Biochemist: The target is the SPOR domain-containing protein from Limnohabitans sp. Bal53.
Target sequence: MDSVAPAVSADPSRFDYPDDGRRRVIQVGVFVENSQARSLRQRLLRNGIATLVNVATVQGERSIRIRVGPFTKAAELQSKIDEIKAMGLDARVLTY
Starting nanobody, our first reference, numbered like the target straight along its chain: QVQLQESGGGLVQPGGSLRLSCSASGSLASMSEVGWYRQALGKQRELVANIDSDGKTNYIDSVKGRFTISRDNAKNMVYLQMNSLKPEDTAVYFCNAERINSRNFGSSPMYWGQGTQVTVSS

Folding the sequences together gives this model.
């Protein structure tokens, strides 16, 4: 949820996503591609949360970007945000 | 710590072009992803385009074919070429960079510029 840290406008402290037909994904993070990142993905899967991943190389170090989605329904998005945060993970929403 | 500063915004007529630039005070080559977001008045900040460390680009549907993102790591610059501008492109445009989170928990470090206004009006 992008409601506090990167906002430059007067965003509210609580945010309801609209049912506007736009696709949204939740970004969990960009991590070093190692056994800890693989374990994180397995933990998400055990909690019923499928992931979308992108692997890239940053100055010789492999990275894995972990996202969840896409969502077009606000209720499903919000429910998944809550599940991910309850696991102690970041849940930054990107709108396409 | 990386500081980002945007430039190149302005007022243009529909169909016009602008080129946004973003200068970084640190190494962009060390970032996993750099990109541009925009925020229209009263709306949420949304992705416009990004480019990862391997040069793979991604664009939101509404700007595909009109906008081109590029990066010049040697100059620590990120650019957004915006062609065929429409009134709905009116927004504050923000440069963004994201670093790998080496701890595998918490948030990946992200850096934002202060934004540059783009206004498309006839």
């Amino acid at each position: 949820m992008d409601s506090v840290a990167p906002a430059v406008s007067a965003d509210p402290s609580r945010f309801d996503y609209p049912d506007d037909g736009r696709r949204r994904v939740i970004q969990v993070g960009v991590f070093v591609e190692n056994s800890q990142a693989r374990s994180l993905r397995q933990r998400l899967l055990r909690n019923g949360i499928a992931t979308l991943v992108n692997v890239a190389t940053v100055q010789g170090e492999r990275s894995i970007r972990i996202r969840v989605g896409p969502f077009t329904k606000a209720a499903e998005l919000q429910s998944k945000i809550d599940e991910i945060k309850a696991m102690g993970l970041d849940a930054r929403v990107l709108t396409y | 710590q990386v500081q980002l500063q945007e430039s190149g915004g302005g007022l243009v007529q529909p169909g016009g072009s602008l080129r946004l630039s973003c200068s970084a005070s640190g190494s962009l080559a060390s970032m996993s992803e750099v990109g541009w977001y925009r925020q229209a008045l009263g709306k949420q900040r949304e992705l416009v385009a990004n480019i990862d460390s391997d040069g793979k680009t991604n664009y939101i549907d509404s700007v595909k074919g009109r906008f081109t993102i590029s990066r010049d790591n040697a100059k620590n610059m990120v650019y957004l070429q915006m062609n065929s501008l429409k009134p709905e492109d009116t927004a504050v445009y923000f440069c963004n960079a994201e670093r790998i989170n080496s701890r595998n928990f918490g948030s990946s470090p992200m850096y934002w510029g202060q934004g540059t206004q783009v206004t498309v009006s006839s």
Every structure and every effect on binding discussed here comes from a structure prediction model's scoring of the interface, not from an experiment. Is predicted binding impaired by p.Asp54Thr, in CDR2?

Structural biologist: Yes, it is predicted to be impaired, so the reference stays as it was. Asp54 lies against the target's Ala56, while Thr54 can't be placed with confidence. Threonine is of similar size but has no negative charge, which may be what is missed.

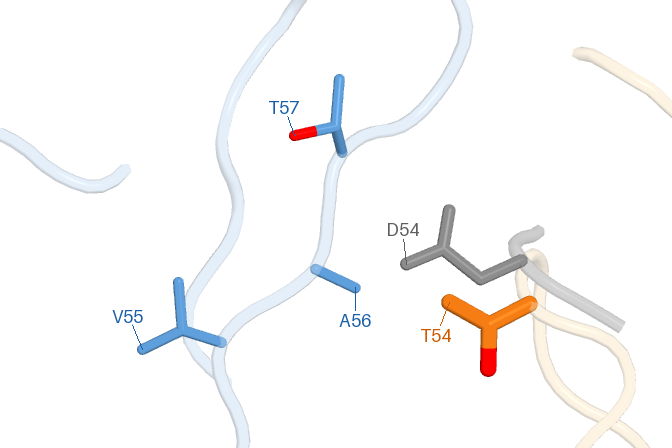
p.Asp54Thr beside the target's Val55, Ala56 and Thr57, with the old side chain gray, the new one orange and the target blue. Only one of the repeated predictions is pictured each time, with dashes for its possible hydrogen bonds; the text goes by what most predictions agree on, which may be fewer bonds.

Biochemist: With p.Asp54Gly at the same position, does the modelled variant still hold onto the target as well as before?

Structural biologist: No, it is predicted to hold on less well, and the reference is unchanged. Glycine has no side chain to keep the contact with Ala56. The binder's Glu33 picks up a salt bridge with the target's Arg67, but that doesn't appear to compensate. Losing the acid is a plausible common thread with the threonine variant.

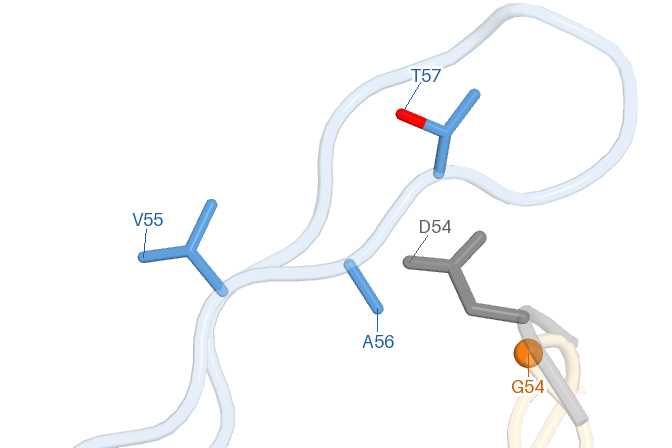
p.Asp54Gly, shown with the target's Val55, Ala56 and Thr57.

Biochemist: Next is a pair, p.Ser30Thr + p.Gly106Ala, in CDR1 and CDR3. Is the binder expected to engage the target more strongly?

Structural biologist: No, less strongly, by the prediction; the reference stands. Ser30 only grazes the target's Val58 and Gln59, and Gly106 only grazes Val28 and Asp90. Neither replacement is confidently placed. Such light contacts don't explain the loss, and this trial can't say which substitution matters.

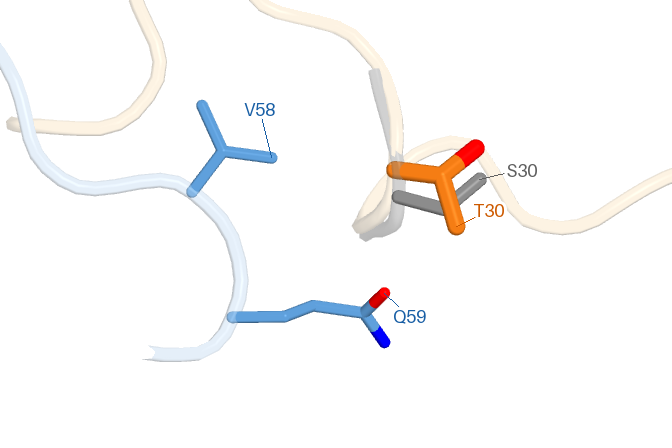
The p.Ser30Thr site, with the target's Val58 and Gln59.

Biochemist: I hope you don't mind my asking, but does p.Ala29Gly + p.Ile100Val, in CDR1 and CDR3, reduce how well the binder is predicted to hold on?

Structural biologist: No, the predicted hold is essentially unaffected, and the reference remains. Gly29 keeps the slight contact Ala29 has with Val58 and Gln59. Val100 rests on the same target residues as Ile100: Val30, Phe31, Val32, Val58 and Ser63. Valine is a little smaller but equally greasy, which probably explains the tolerance.

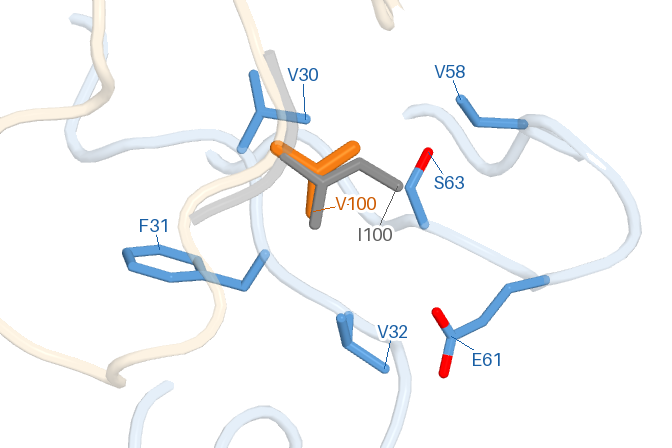
p.Ile100Val among the target's Val30, Phe31, Val32, Val58, Glu61 and Ser63.

Biochemist: If p.Ser30Gly were made in CDR1, would predicted binding suffer?

Structural biologist: No, it is expected to hold about steady, so the reference doesn't change. The glycine touches Val58 and Gln59 as lightly as the serine does. The serine's hydroxyl probably contributes little here.

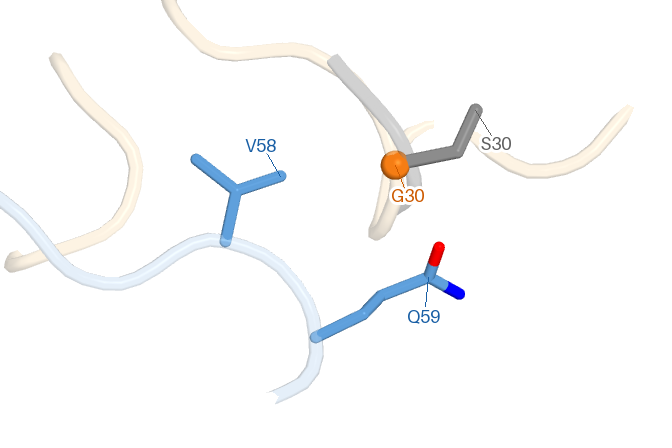
p.Ser30Gly near the target's Val58 and Gln59.

Biochemist: Is predicted binding impaired by p.Ser30Thr + p.Asn104Ser, in CDR1 and CDR3?

Structural biologist: No, it's about preserved, and the reference is kept. Thr30 still only skims Val58 and Gln59. Ser104 stays against the target's Gln36, as Asn104 does, and its side chain adds a hydrogen bond to that residue's backbone. The binder's Asn58 also gains a hydrogen bond and packing with Tyr96. Why these gains bring no predicted benefit isn't clear from the contacts.

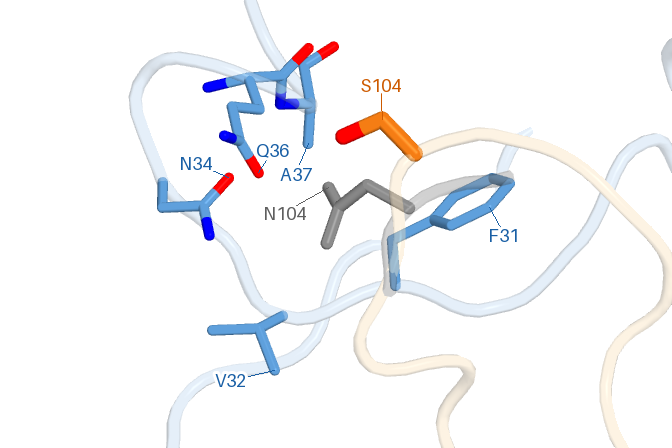
The p.Asn104Ser site, with the target's Phe31, Val32, Asn34, Gln36 and Ala37.

Biochemist: Does the p.Asn101Asp + p.Asn104Asp variant, both in CDR3, still hold onto the target as well in the model?

Structural biologist: No, it is predicted to hold on far less well; the reference stays. Asn101 pairs backbone to backbone with the target's Val30 and sits against Phe31, while Asn104 rests on Gln36. Neither aspartate is confidently placed. The added negative charges may be poorly suited to this uncharged stretch, but the two changes can't be separated.

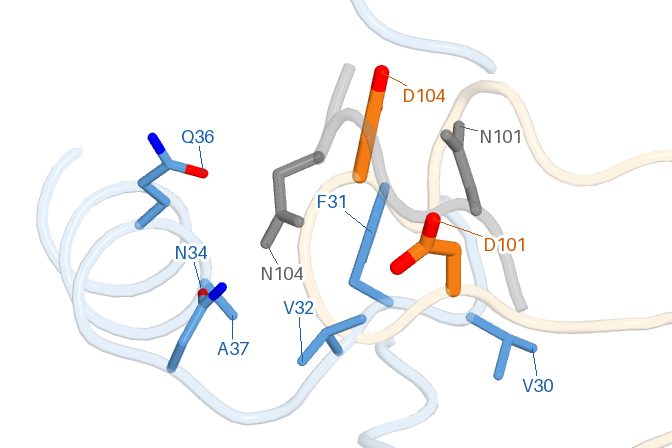
p.Asn101Asp + p.Asn104Asp laid onto the earlier design's pose, with the target's Val30, Phe31, Val32, Asn34, Gln36 and Ala37.

Biochemist: Will p.Ser32Val, in CDR1, let the binder engage the target more strongly, as far as the model can tell?

Structural biologist: Yes, more strongly, by the prediction, and this variant becomes the new reference. Ser32 only brushes the target's Val30 and Val58, whereas Val32 settles against both. A greasy side chain probably suits these two valines better than a polar one. The side chain of Asp54 also gains a hydrogen bond to the backbone of Thr57.

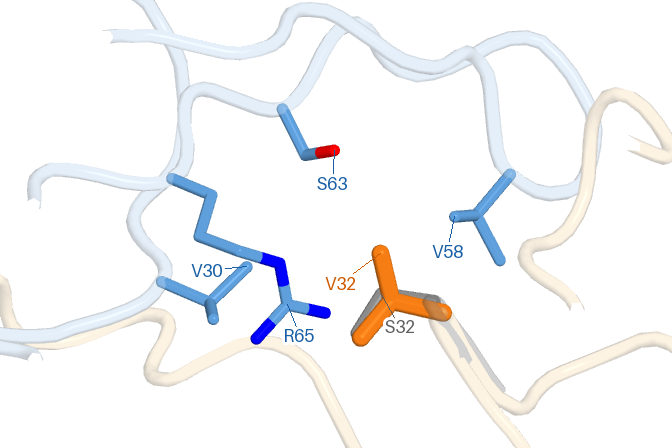
p.Ser32Val beside the target's Val30, Val58, Ser63 and Arg65.

Biochemist: Then, on that new reference, may I ask whether p.Ser108Arg, in CDR3, reduces how well the binder is predicted to hold on?

Structural biologist: Yes, the predicted hold is greatly reduced, so the p.Ser32Val design remains the reference. Ser108 makes a side-chain hydrogen bond to the backbone of Val30, and its own backbone bonds to Arg92. Arg108 has no confident placement. Giving up the small serine's hydrogen bonds is a likely cost.

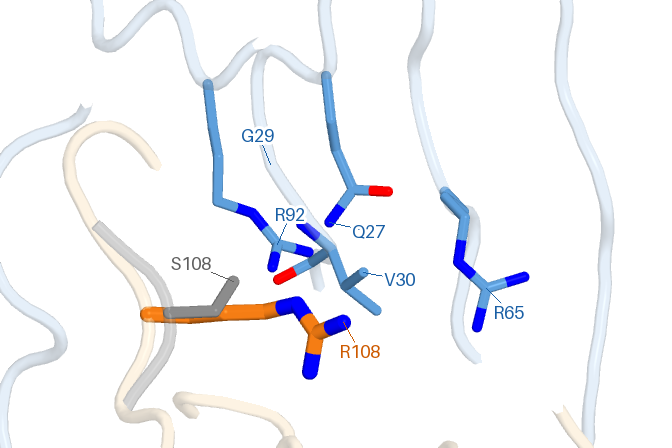
p.Ser108Arg, with the target's Gln27, Gly29, Val30, Arg65 and Arg92.

Biochemist: If p.Asp52Arg were made in CDR2, would predicted binding suffer?

Structural biologist: Yes, it is expected to suffer badly, and the reference is retained. Asp52 lightly touches the target's Asn54 and Ala56. Arg52 does gain a hydrogen bond to Asn54, and Ile100 now meets Glu61. Yet Asp54 loses its contacts with Ala56 and Thr57, and Glu98 loses its salt bridge with Arg65. Placing a positive charge on an arginine-rich surface is a plausible cause.

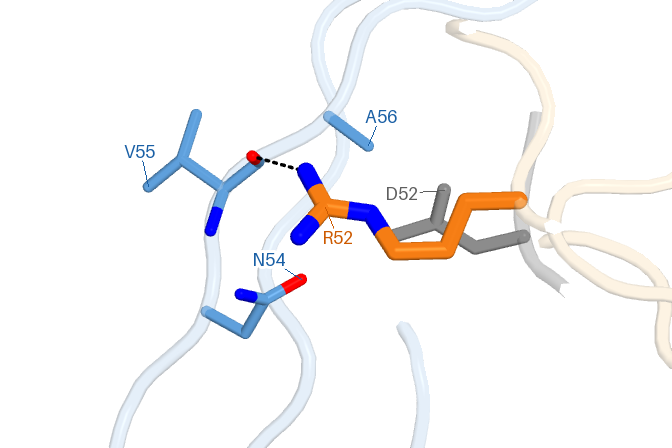
p.Asp52Arg near the target's Asn54, Val55 and Ala56.

Biochemist: Is predicted binding impaired by p.Glu98His, in CDR3?

Structural biologist: Yes, severely, in the model, and the reference holds. Glu98 forms a hydrogen bond with the target's Gln27 and salt bridges with Arg65 and Arg92. The histidine isn't confidently placed, and it can't supply the negative charge those arginines favor.

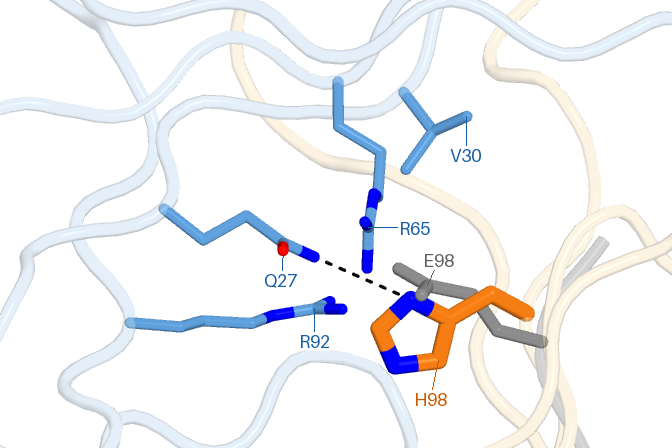
p.Glu98His among the target's Gln27, Val30, Arg65 and Arg92.

Biochemist: Does the p.Ala29Val variant, in CDR1, still hold onto the target as well by prediction?

Structural biologist: No, it is predicted to hold on far less well, leaving the reference in place. Val29 grazes Val58 and Gln59 just as Ala29 does. The differences lie elsewhere: Asp54 loses its hydrogen bond to Thr57, and Glu98 trades its salt bridge with Arg65 for packing on Val30. The extra bulk may disturb the neighborhood, though the contacts explain this only in part.

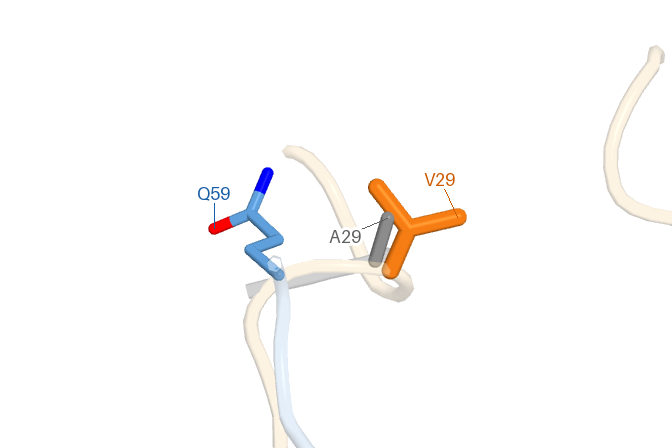
p.Ala29Val beside the target's Gln59.

Biochemist: Will p.Glu98Tyr + p.Ser108His, both in CDR3, let the binder engage the target more strongly in the model?

Structural biologist: No, far less strongly, by the prediction; the reference is unchanged. Neither new side chain finds a confident position, putting at risk the bonds of Glu98 to Gln27, Arg65 and Arg92 and those of Ser108 to Val30 and Arg92. Tyrosine lacks glutamate's charge, a likely handicap, but the pair doesn't reveal each share.

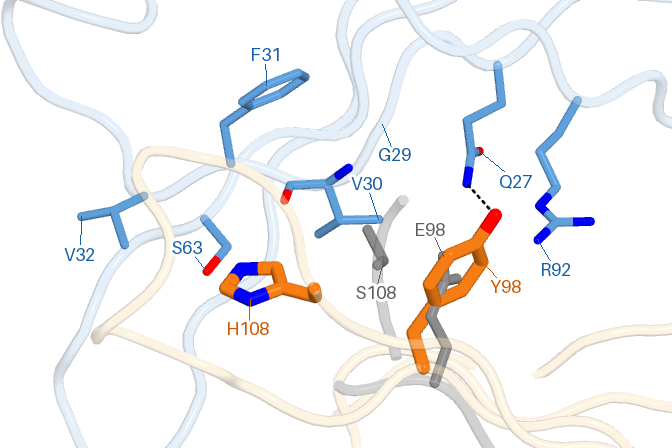
p.Glu98Tyr + p.Ser108His, with the target's Gln27, Gly29, Val30, Phe31, Val32, Ser63 and Arg92.

Biochemist: What about keeping the charge there? Does p.Glu98Asp reduce how well the binder is predicted to hold on?

Structural biologist: Yes, the predicted hold is much reduced, and the reference stays put. Asp98 keeps the hydrogen bond to Gln27 but loses both salt bridges. Aspartate is shorter, so it probably can't serve both arginines. Phe105 gains contact with Gln36, while Ser53 and Asp54 lose theirs with Val58 and the backbone of Thr57.

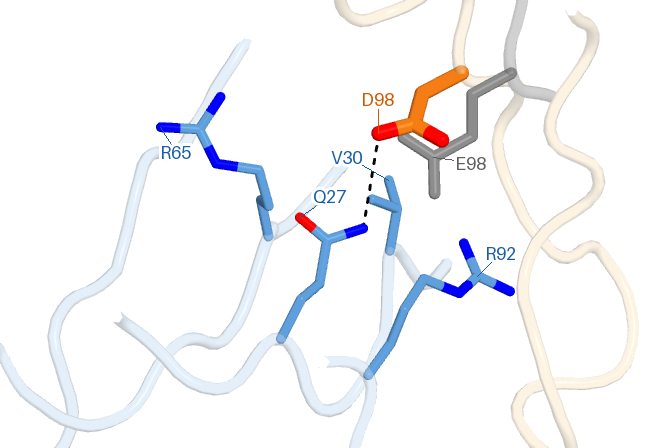
p.Glu98Asp near the target's Gln27, Val30, Arg65 and Arg92.

Biochemist: If p.Ile100Ala + p.Ser102Arg were made in CDR3, would predicted binding suffer?

Structural biologist: No, it is expected to improve, and this double variant becomes the new reference. Ala100 gives up Ile100's contacts with Val58 and Ser63 but stays against Phe31 and Val32, and now meets Val30. Ser102 merely touches Val32; Arg102 packs there, forms a salt bridge with the target's Glu61, and bonds through its backbone to Asn34. The opposite charges are a likely help, but the pair shares the credit. Glu98 loses its salt bridge with Arg65 here, while keeping the one with Arg92.

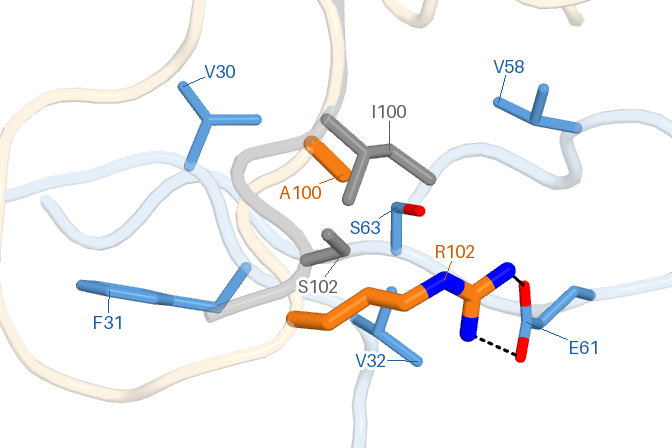
p.Ile100Ala + p.Ser102Arg among the target's Val30, Phe31, Val32, Val58, Glu61 and Ser63.

Biochemist: Is predicted binding impaired by p.Ser108Arg on this newer reference?

Structural biologist: No, it's about preserved, and the reference carries on unchanged. Here Ser108 only lightly touches Val30, so there is less to lose than in the earlier trial. Arg108 rests on the target's Asp90 but lies near the like-charged Arg92; attraction and repulsion may roughly cancel.

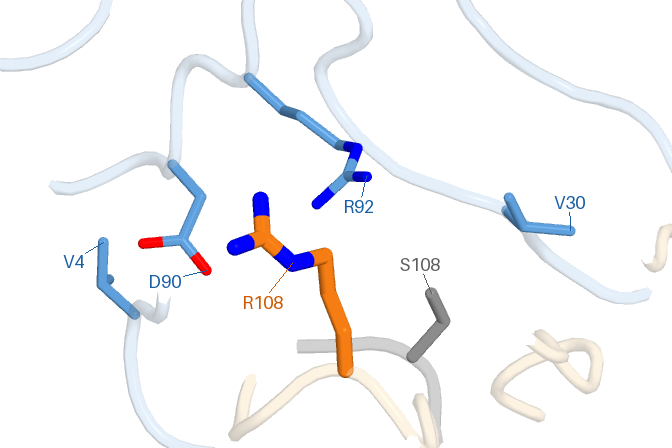
p.Ser108Arg in the newer reference, with the target's Val4, Val30, Asp90 and Arg92.

Biochemist: Does the p.Val32Ile + p.Arg99Gly variant, in CDR1 and CDR3, still hold on as well by prediction?

Structural biologist: No, it is predicted to hold on far less well, so the reference remains. Ile32 keeps Val30 and Val58 and adds Ala56, while Gly99 grazes Val30 as Arg99 does. Asn104 even gains contacts with Phe31, Val32 and Asn34. Against that, Tyr37 loses its hydrogen bond to Arg92, and Asp52 loses packing on Ala56 and Arg65. The contacts don't fully account for so large a drop, nor say which substitution causes it.

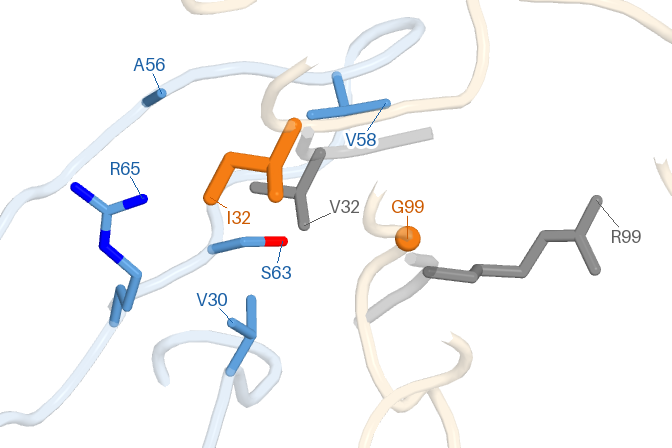
p.Val32Ile + p.Arg99Gly, with the target's Val30, Ala56, Val58, Ser63 and Arg65.

Biochemist: Will p.Phe105Pro, in CDR3, let the binder engage the target more strongly in the model?

Structural biologist: No, about as strongly, by the prediction, and the reference is kept. Phe105 hardly meets the target's Phe31, and neither does the proline. The aromatic ring probably does little at this spot.

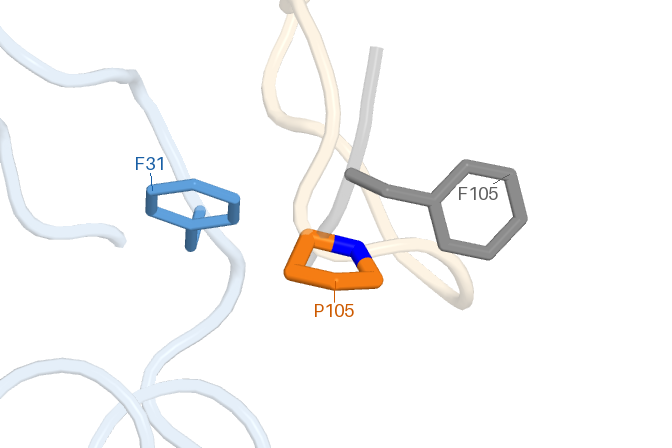
p.Phe105Pro beside the target's Phe31.

Biochemist: And p.Asn58Asp, in CDR2: does it reduce how well the binder is predicted to hold on?

Structural biologist: No, the predicted hold becomes firmer, and this variant becomes the reference. Asn58 just touches the target's Tyr96. Asp58 packs on Tyr96, hydrogen-bonds to it and forms a salt bridge with Arg67; the new negative charge near an arginine is the likely benefit. Asp52 gives up its salt bridge with Arg65 but gains a hydrogen bond to Asn54, and Ser108 regains its bond to the backbone of Val30.

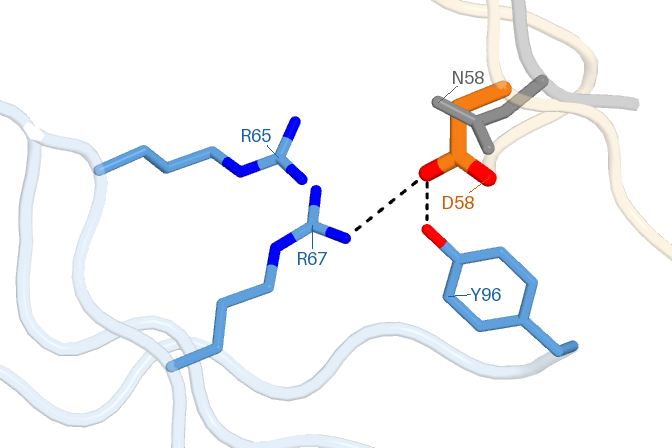
p.Asn58Asp near the target's Arg65, Arg67 and Tyr96.

Biochemist: Which design finishes best, then?

Structural biologist: This last one, carrying p.Ser32Val + p.Asn58Asp + p.Ile100Ala + p.Ser102Arg. It is predicted to bind far better than the starting nanobody, though whether it really binds is unknown.
Final nanobody sequence: QVQLQESGGGLVQPGGSLRLSCSASGSLASMVEVGWYRQALGKQRELVANIDSDGKTDYIDSVKGRFTISRDNAKNMVYLQMNSLKPEDTAVYFCNAERANRRNFGSSPMYWGQGTQVTVSS

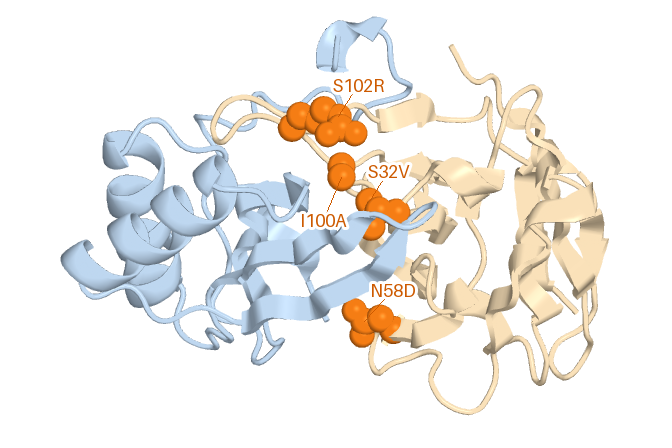
The whole final complex, target pale blue and binder pale orange, with the side chains that differ from the start as orange spheres.

Biochemist: What does this target want from a binder?

Structural biologist: The predictions favor acids facing its arginines. Position 98 wants glutamate specifically: histidine and the shorter aspartate both fare far worse. Aspartate is favored at 58, near Arg67, and at 54, where threonine and glycine both lose ground. Arginine at 52 is best avoided. Glu33, Glu46 and Asp61 also pair with arginines in the final model, though no trial tests them.

The target's valine-rich strands favor a small greasy residue at 32, where valine beats serine; isoleucine there is unproven, having been tried only alongside another change. Position 100 accepts valine or alanine in combination, and arginine at 102 looks useful opposite Glu61, though it was tried only with Ala100.

Position 29 tolerates glycine, tried in a pair, but not valine. Position 30 is forgiving, at least of glycine. Serine at 108 is the safer choice, since arginine's predicted effect depends on the surrounding design. Aspartates at 101 and 104 together are best avoided.